# A minibinder against a bacterial DNA-binding protein

Target, a bacterial DNA-binding protein or one domain of it: MNKAELISHISEKCGVTKKQAEDMVETFVATVTETLQKGGEVNIAGFGAFMAKQRKGRTGVNPQNPTQKIQIPSVTVPKFKAGKGLKDALKGPKAPAAAPTPPPAPAM

Starting minibinder, 91 residues: HPKSLEEYKAELSRAIARGEELIRSLPEEDISDLLPEFRFLKPGSNRIMRRFERMKAEGDHDPARREELADFFELKIFAMKGVIENLRDSQ

This is the structural model for those sequences.
């Protein structure tokens, strides 16, 4: 599913125009980007959180020449941390409520 | 070089072990961008430690080869410490 397909799906399900759905999706992306640029987080309870993590600069090794030092600059990386609700939805089909395991040994 | 080859090997071994401990203790999603560098550095570090063990077993005392090995130890230790610092900051 790409951006255009997502916009069409939201338009259909929410009963809004494709332009309105497009504006909402684009505003969401822009808001997350701007919030992370300012060092904030965007948390959607039950779904997950968007955050930025800083990696400190360091001396590394050139993969093409392992005797050569390279400087790895500091960088801010975007991260998504899935919430419990999203993780649980991806665990697959739930066990039937009435499907017990075979009985244990009878020795008691 | 301020350390013996044995001291360099011990320091590099401890750094690898510390990195592995941190990786086991942290959610992969928090450190996934750091894993490729650690996985690159570890095999090279192991090769240098094995080279040192071979030199000891063969009685190789060549000063030039020993100095080259010390240079490689220092480089791997510096690079590994940098990755470990970022792993610790992810706790």
């Amino acid at each position: 599913m790409n951006k255009a397909e997502l916009i069409s799906h939201i338009s259909e399900k929410c009963g809004v125009t494709k332009k309105q759905a497009e504006d909402m999706v684009e505003t969401f992306v822009a808001t997350v980007t701007e919030t992370l640029q300012k060092g904030g987080e965007v948390n959607i309870a039950g779904f997950g959180a968007f955050m930025a993590k800083q990696r400190k600069g360091r001396t590394g090794v050139n993969p093409q020449n392992p005797t050569q030092k390279i400087q790895i600059p500091s960088v801010t990386v975007p991260k998504f941390k899935a919430g419990k609700g999203l993780k649980d939805a991806l665990k697959g089909p739930k066990a039937p409520a009435a499907a017990p395991t075979p009985p244990p040994a009878p020795a008691m | 070089h301020p350390k013996s080859l044995e001291e360099y090997k011990a320091e590099l071994s401890r750094a690898i072990a510390r990195g592995e401990e941190l990786i086991r203790s942290l959610p992969e999603e928090d450190i996934s961008d750091l894993l490729p560098e650690f996985r690159f550095l570890k095999p090279g570090s192991n090769r240098i430690m094995r080279r040192f063990e071979r030199m000891k077993a063969e009685g190789d005392h060549d000063p030039a080869r020993r100095e080259e090995l010390a240079d490689f130890f220092e480089l791997k230790i510096f690079a590994m410490k940098g990755v470990i610092e970022n792993l610790r900051d992810s706790q």

The site lay along target strands rich in lysine and arginine, with an uncharged patch around Val61, Pro63 and Thr67. Binder helices 2 and 3 met the basic residues with acidic side chains and covered the patch with Phe40, Leu41, Phe72 and Leu75. All structures and binding effects were computed, not measured, and may be mistaken. Each design was built on the best so far, the incumbent.

## The basic strands and the neighbouring patch

E29W/A79T was predicted to be strongly deleterious. Binder Glu29 had grazed target Lys79, Lys81 and Lys87, while binder Ala79 had lain near target Thr59 to Val61. The variant could not be placed reliably, so the effects of lost charge and added bulk remained unresolved.

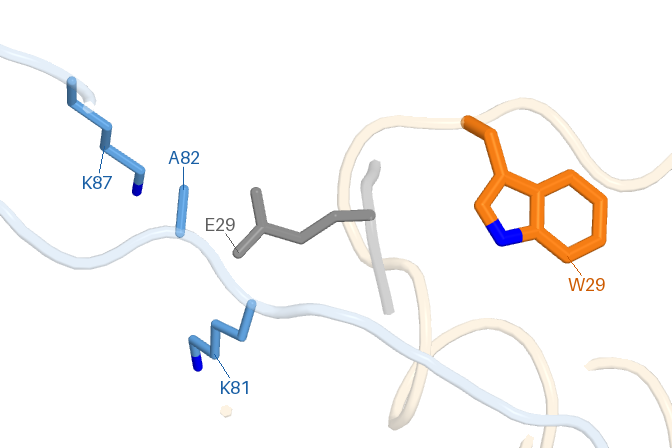
E29W overlaid on the earlier pose, with the old side chain gray, the new one orange, and target Lys81, Ala82 and Lys87 blue. These views use one predicted model apiece and draw its polar contacts as dashes; the text follows the consensus of the predictions, so the two can differ.

F78E/S90E was predicted to be strongly beneficial and became the incumbent. On helix 3, Phe78 had only brushed target Thr59, whereas Glu78 rested against it, hydrogen-bonded to it and formed a salt bridge with target Lys69. Binder Glu90 replaced serine's hydrogen bond to target Arg55 with packing and a salt bridge, and binder Asp30 gained a backbone hydrogen bond with target Lys79. Better charge pairing probably explained the gain, though neither change was tested alone.

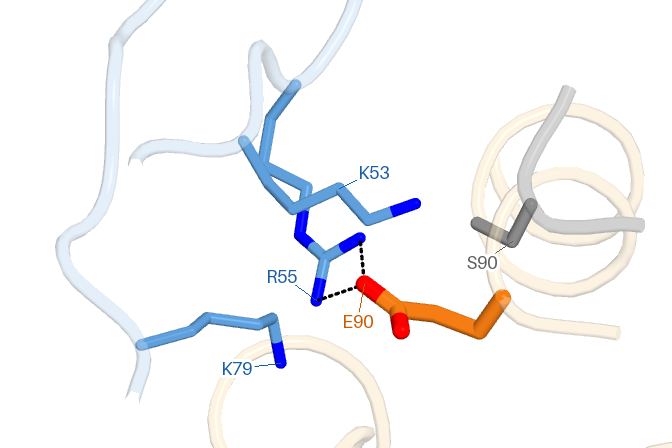
S90E beside target Lys53, Arg55 and Lys79.

For E37L/F72V/E90K, the predicted effect was strongly deleterious, and no dependable complex emerged. Binder Glu37 and Glu90 had paired with target Arg58 and Arg55, and binder Phe72 had leaned on target Thr67. Removing one negative charge and reversing another plausibly weakened the attraction to the strands.

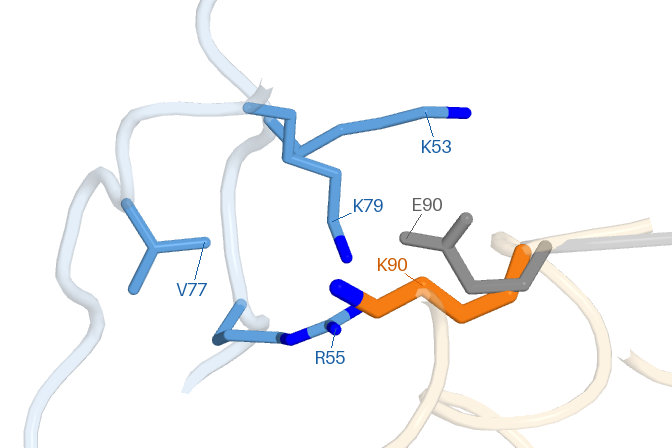
E90K superimposed on the earlier pose, near target Lys53, Arg55 and Lys79.

D33Y/L75M/N86Y was also predicted to be highly deleterious. Binder Asp33 had formed a salt bridge with target Arg55, binder Asn86 had hydrogen-bonded to the backbone of target Lys56, and binder Leu75 had contacted target Val61 and Lys69. The new arrangement was uncertain, but bulky tyrosines may have fitted poorly where short polar groups had served.

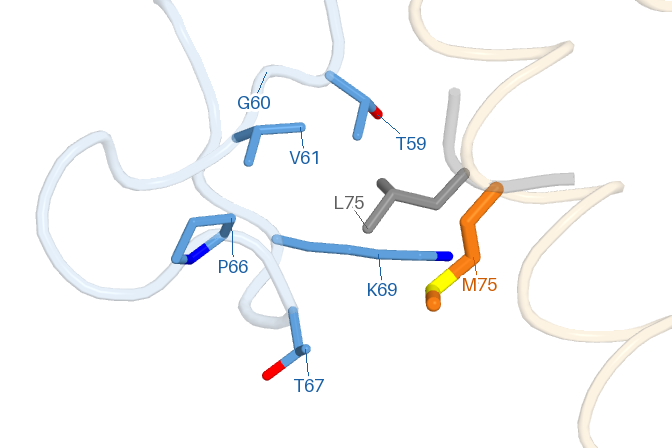
L75M laid over the earlier pose, with target Val61, Thr67 and Lys69.

A large deleterious effect was predicted for D33Q/F40Y/L75E, which had no trustworthy pose. It removed the charge facing target Arg55 and added polar groups where binder Phe40 and Leu75 had covered target Val61. Burying a carboxylate against valine would be expected to carry a desolvation cost.

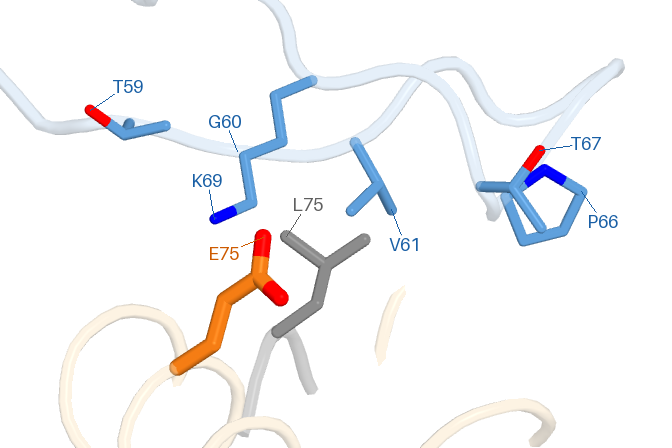
L75E among target Val61, Thr67 and Lys69.

E78T/G82D was predicted to be severely deleterious, leaving the binder's placement unclear. Threonine could not reproduce the salt bridge from binder Glu78 to target Lys69. Binder Gly82 had sat just within reach of target Arg58, and aspartate may have lacked room there despite its complementary charge.

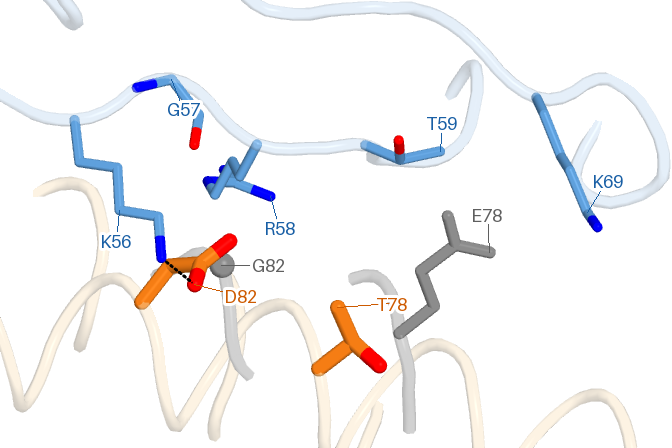
G82D and E78T with target Arg58, Thr59 and Lys69.

The prediction for L75S/E90W was strongly deleterious. Serine shortened the binder side chain that had met target Val61 and Lys69, while tryptophan removed an acidic partner of target Arg55. Either loss could have mattered, and there was no reliable model of the new contacts.

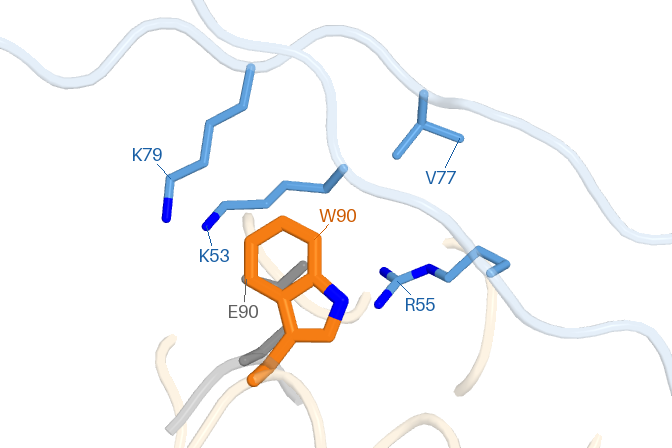
E90W near target Lys53, Arg55, Val77 and Lys79.

E29W/D30E/L75H likewise had a strongly deleterious predicted effect and no settled pose. Binder Asp30 had made backbone hydrogen bonds with target Arg55 and Lys79 and a salt bridge with target Lys81. The helix 2 changes may have disturbed this network, while histidine put a polar ring where leucine had met target Val61.

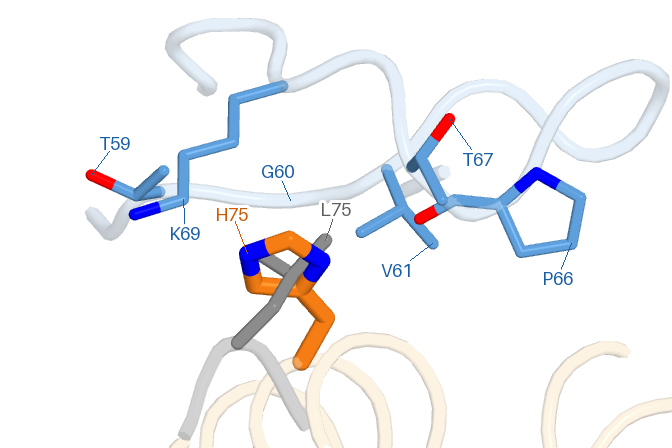
L75H facing target Val61, Thr67 and Lys69.

L34A/D89R/E90V was predicted to be highly deleterious and could not be positioned with confidence. Binder Leu34 and Glu90 had both rested against target Arg55, and binder Asp89 had paired with target Lys56. The changes probably stripped support from that arginine and set a positive charge against the lysine.

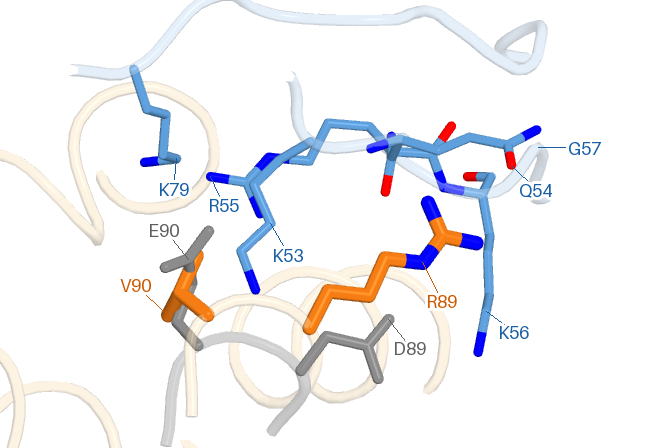
E90V and D89R overlaid on the earlier pose, beside target Lys53, Arg55 and Lys56.

With N86E/E90W, the prediction was again strongly deleterious and the geometry unresolved. Binder Asn86 had nestled against target Arg55 and Lys56, hydrogen-bonding to the latter's backbone. An acid at this position apparently could not make up for losing both the amide and the salt bridge of binder Glu90.

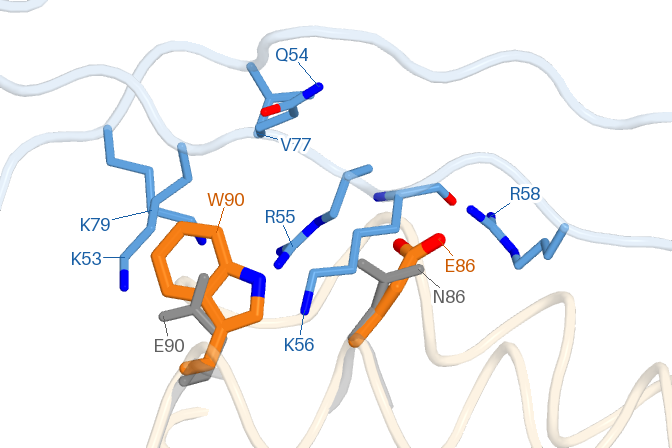
E90W and N86E placed on the earlier pose, with target Lys53, Arg55, Lys56 and Arg58.

## Helix 2 and the middle of helix 3

D30Q was predicted to be beneficial and was carried forward. Binder Gln30 kept the backbone hydrogen bond with target Arg55, gave up the links to target Lys79 and Lys81, and hydrogen-bonded to the backbone of target Phe80. Binder Glu29 and Ser32 also gained hydrogen bonds with target Lys79. This rearranged network seemed to outweigh the lost salt bridge.

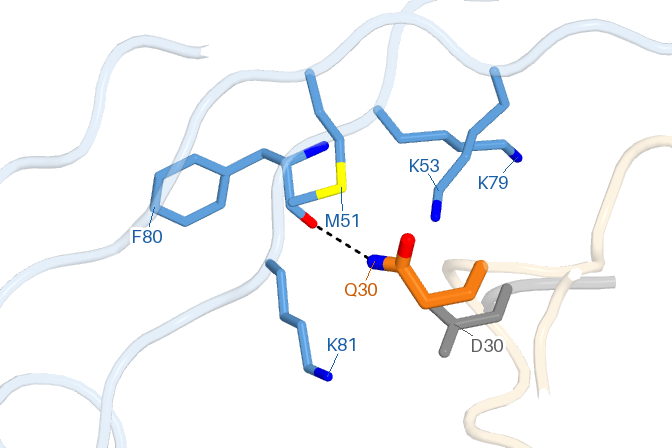
D30Q beside target Lys79, Phe80 and Lys81.

D33L/L75K was predicted to be strongly deleterious, with no credible pose. Binder Asp33 had formed salt bridges with target Arg55 and Lys79, which leucine could not do. Replacing binder Leu75 with lysine may also have brought repulsion from target Lys69.

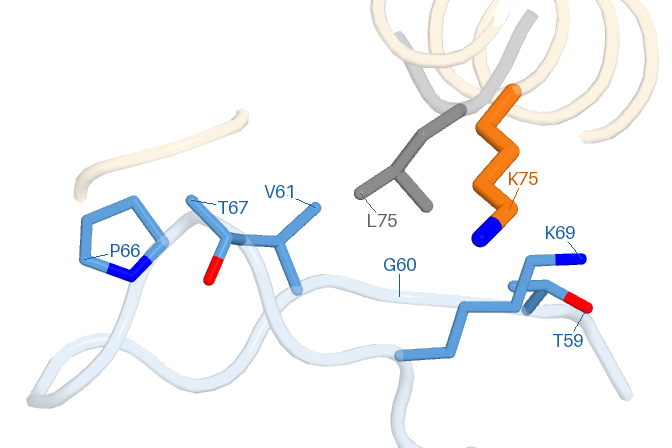
L75K superimposed on the earlier pose, near target Val61, Thr67 and Lys69.

Q30E/D33E carried a large deleterious effect in the prediction. Binder Glu33 retained the salt bridges to target Arg55 and Lys79, while binder Glu30 traded the bond to target Phe80 for a backbone hydrogen bond with target Lys79. Binder Glu29 and Ser32 lost their bonds to that lysine, suggesting that local geometry mattered more than extra negative charge.

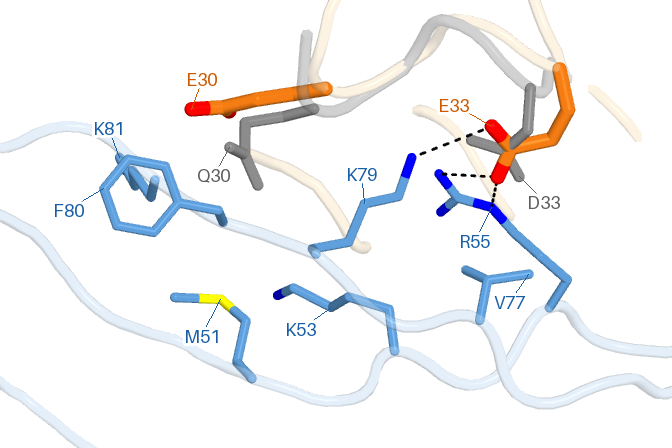
Q30E and D33E with target Arg55, Lys79, Phe80 and Lys81.

Q30D/F72I/K76R was predicted to be beneficial and replaced the incumbent. The restored binder Asp30 lost the bond to target Phe80 but lay against target Lys53 and Lys81, regaining its salt bridge with the latter. Binder Glu29 gained one with target Lys87. On helix 3, Ile72 kept the contact with target Thr67, and Arg76 settled against target Val61, which lysine had only skimmed. Since glutamine had earlier outperformed aspartate at binder position 30, the helix 3 changes may have supplied the gain, but neither was isolated.

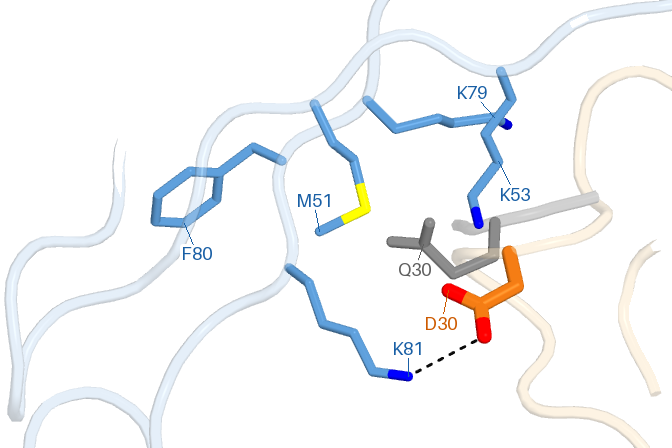
Q30D near target Lys53, Phe80 and Lys81.

A79G alone was predicted to be strongly deleterious. Binder Ala79 had lightly touched target Thr59, Gly60 and Val61, of which glycine reached only Thr59. Binder Asp30 also lost its contact with target Lys53. These small shifts hardly explained the size of the effect; glycine may additionally have destabilized helix 3.

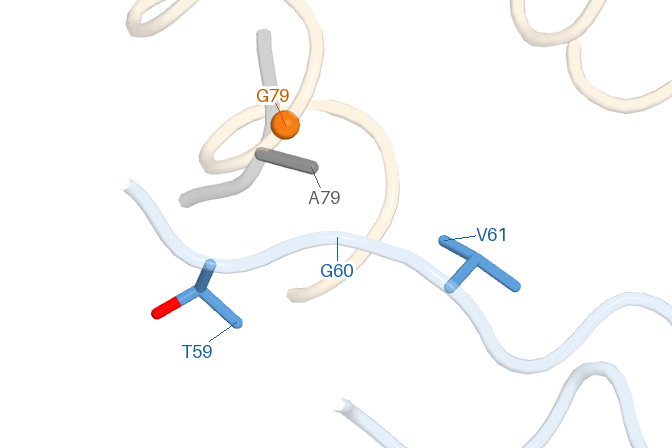
A79G opposite target Thr59, Gly60 and Val61.

For D30N/A79S, the predicted effect was deleterious. Binder Ser79 gained a hydrogen bond to the backbone of target Thr59. Binder Asn30 made backbone hydrogen bonds with target Arg55 and Lys79 but lost aspartate's packing and its salt bridge to target Lys81, and binder Glu29 parted from target Lys87. The new hydrogen bonds apparently did not repay those losses.

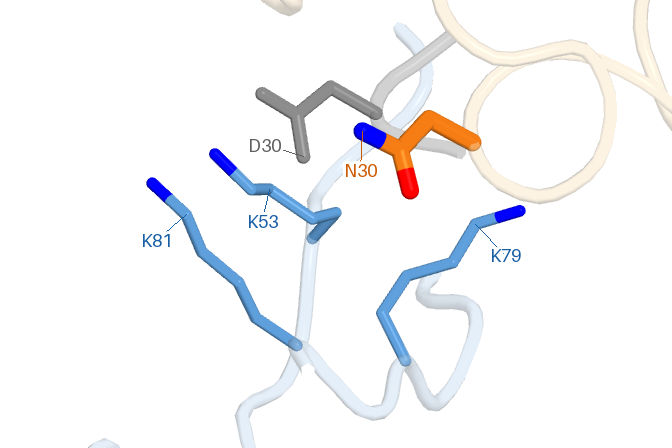
D30N with target Lys53, Lys79 and Lys81.

E29P/D30E/E90K was predicted to be severely deleterious and gave no reliable complex. Binder Glu29, Asp30 and Glu90 had all formed salt bridges, the last with target Lys53 and Arg55. Lysine would probably be repelled there, and proline may have distorted helix 2.

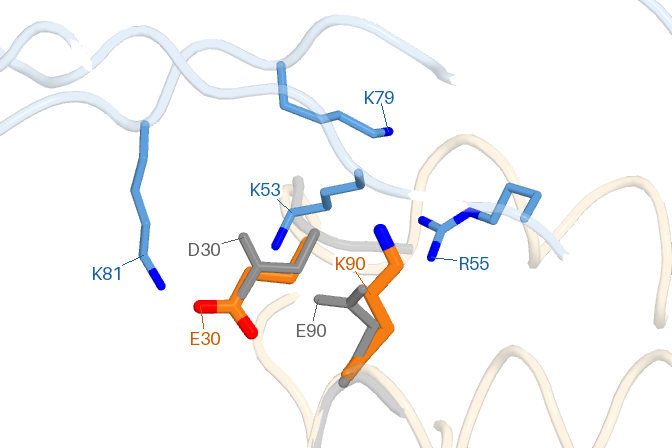
D30E and E90K laid over the earlier pose, beside target Lys53, Arg55, Lys79 and Lys81.

P36M was predicted to be strongly deleterious, although neither residue at this helix 2 position held a persistent target contact. Binder Asp30 gained a salt bridge with target Lys79 but left target Lys53, and binder Glu29 and Ser32 lost their respective links to target Lys87 and Lys79. The effect may have been indirect, with proline shaping the helix that presented these residues.

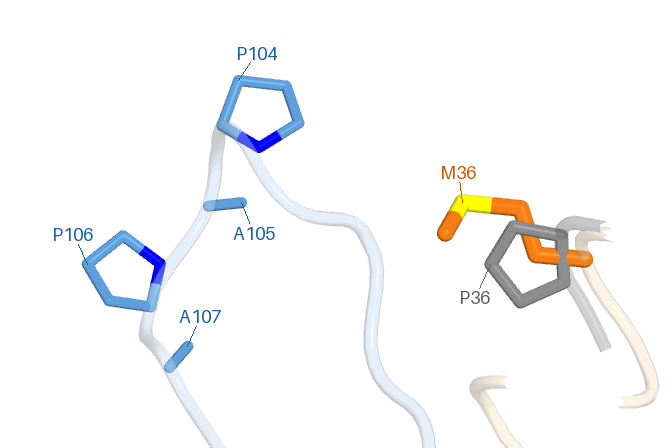
P36M with target Pro104, Ala105, Pro106 and Ala107.

## The whole interface

The best design carried F72I/K76R/F78E/S90E relative to the start, a combination predicted to be strongly beneficial, and its interface was modelled with confidence.

Final sequence: HPKSLEEYKAELSRAIARGEELIRSLPEEDISDLLPEFRFLKPGSNRIMRRFERMKAEGDHDPARREELADIFELRIEAMKGVIENLRDEQ

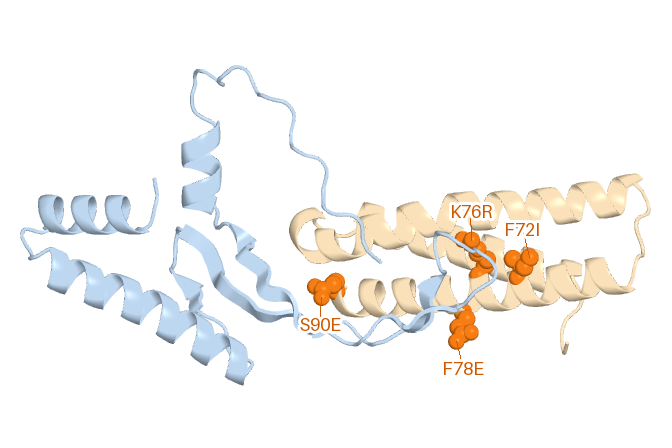
The final complex, with the target pale blue, the binder pale orange and the side chains that differ from the start as orange spheres.

The predictions favored well-placed acids along the target's basic surface. On binder helix 3, Glu78 met target Lys69, Glu90 met target Lys53 and Arg55, and Glu85 and Asp89 met target Lys56, whose backbone bonded to binder Asn86. On helix 2, Glu29, Asp33 and Glu37 supplied further salt bridges. Binder position 30 accepted aspartate or glutamine, depending on context.

Over target Val61, Pro63 and Thr67, the models favored hydrophobic cover from binder Phe40, Leu41, Ile72 and Leu75, with Arg76 alongside. Single changes argued for keeping binder Ala79 and Pro36 despite their slight or absent contacts. The predictions disfavored designs that removed or reversed the acids facing target Arg55, replaced binder Leu75 or Asn86, or put glutamate at binder position 30, although all of that evidence came from combined changes.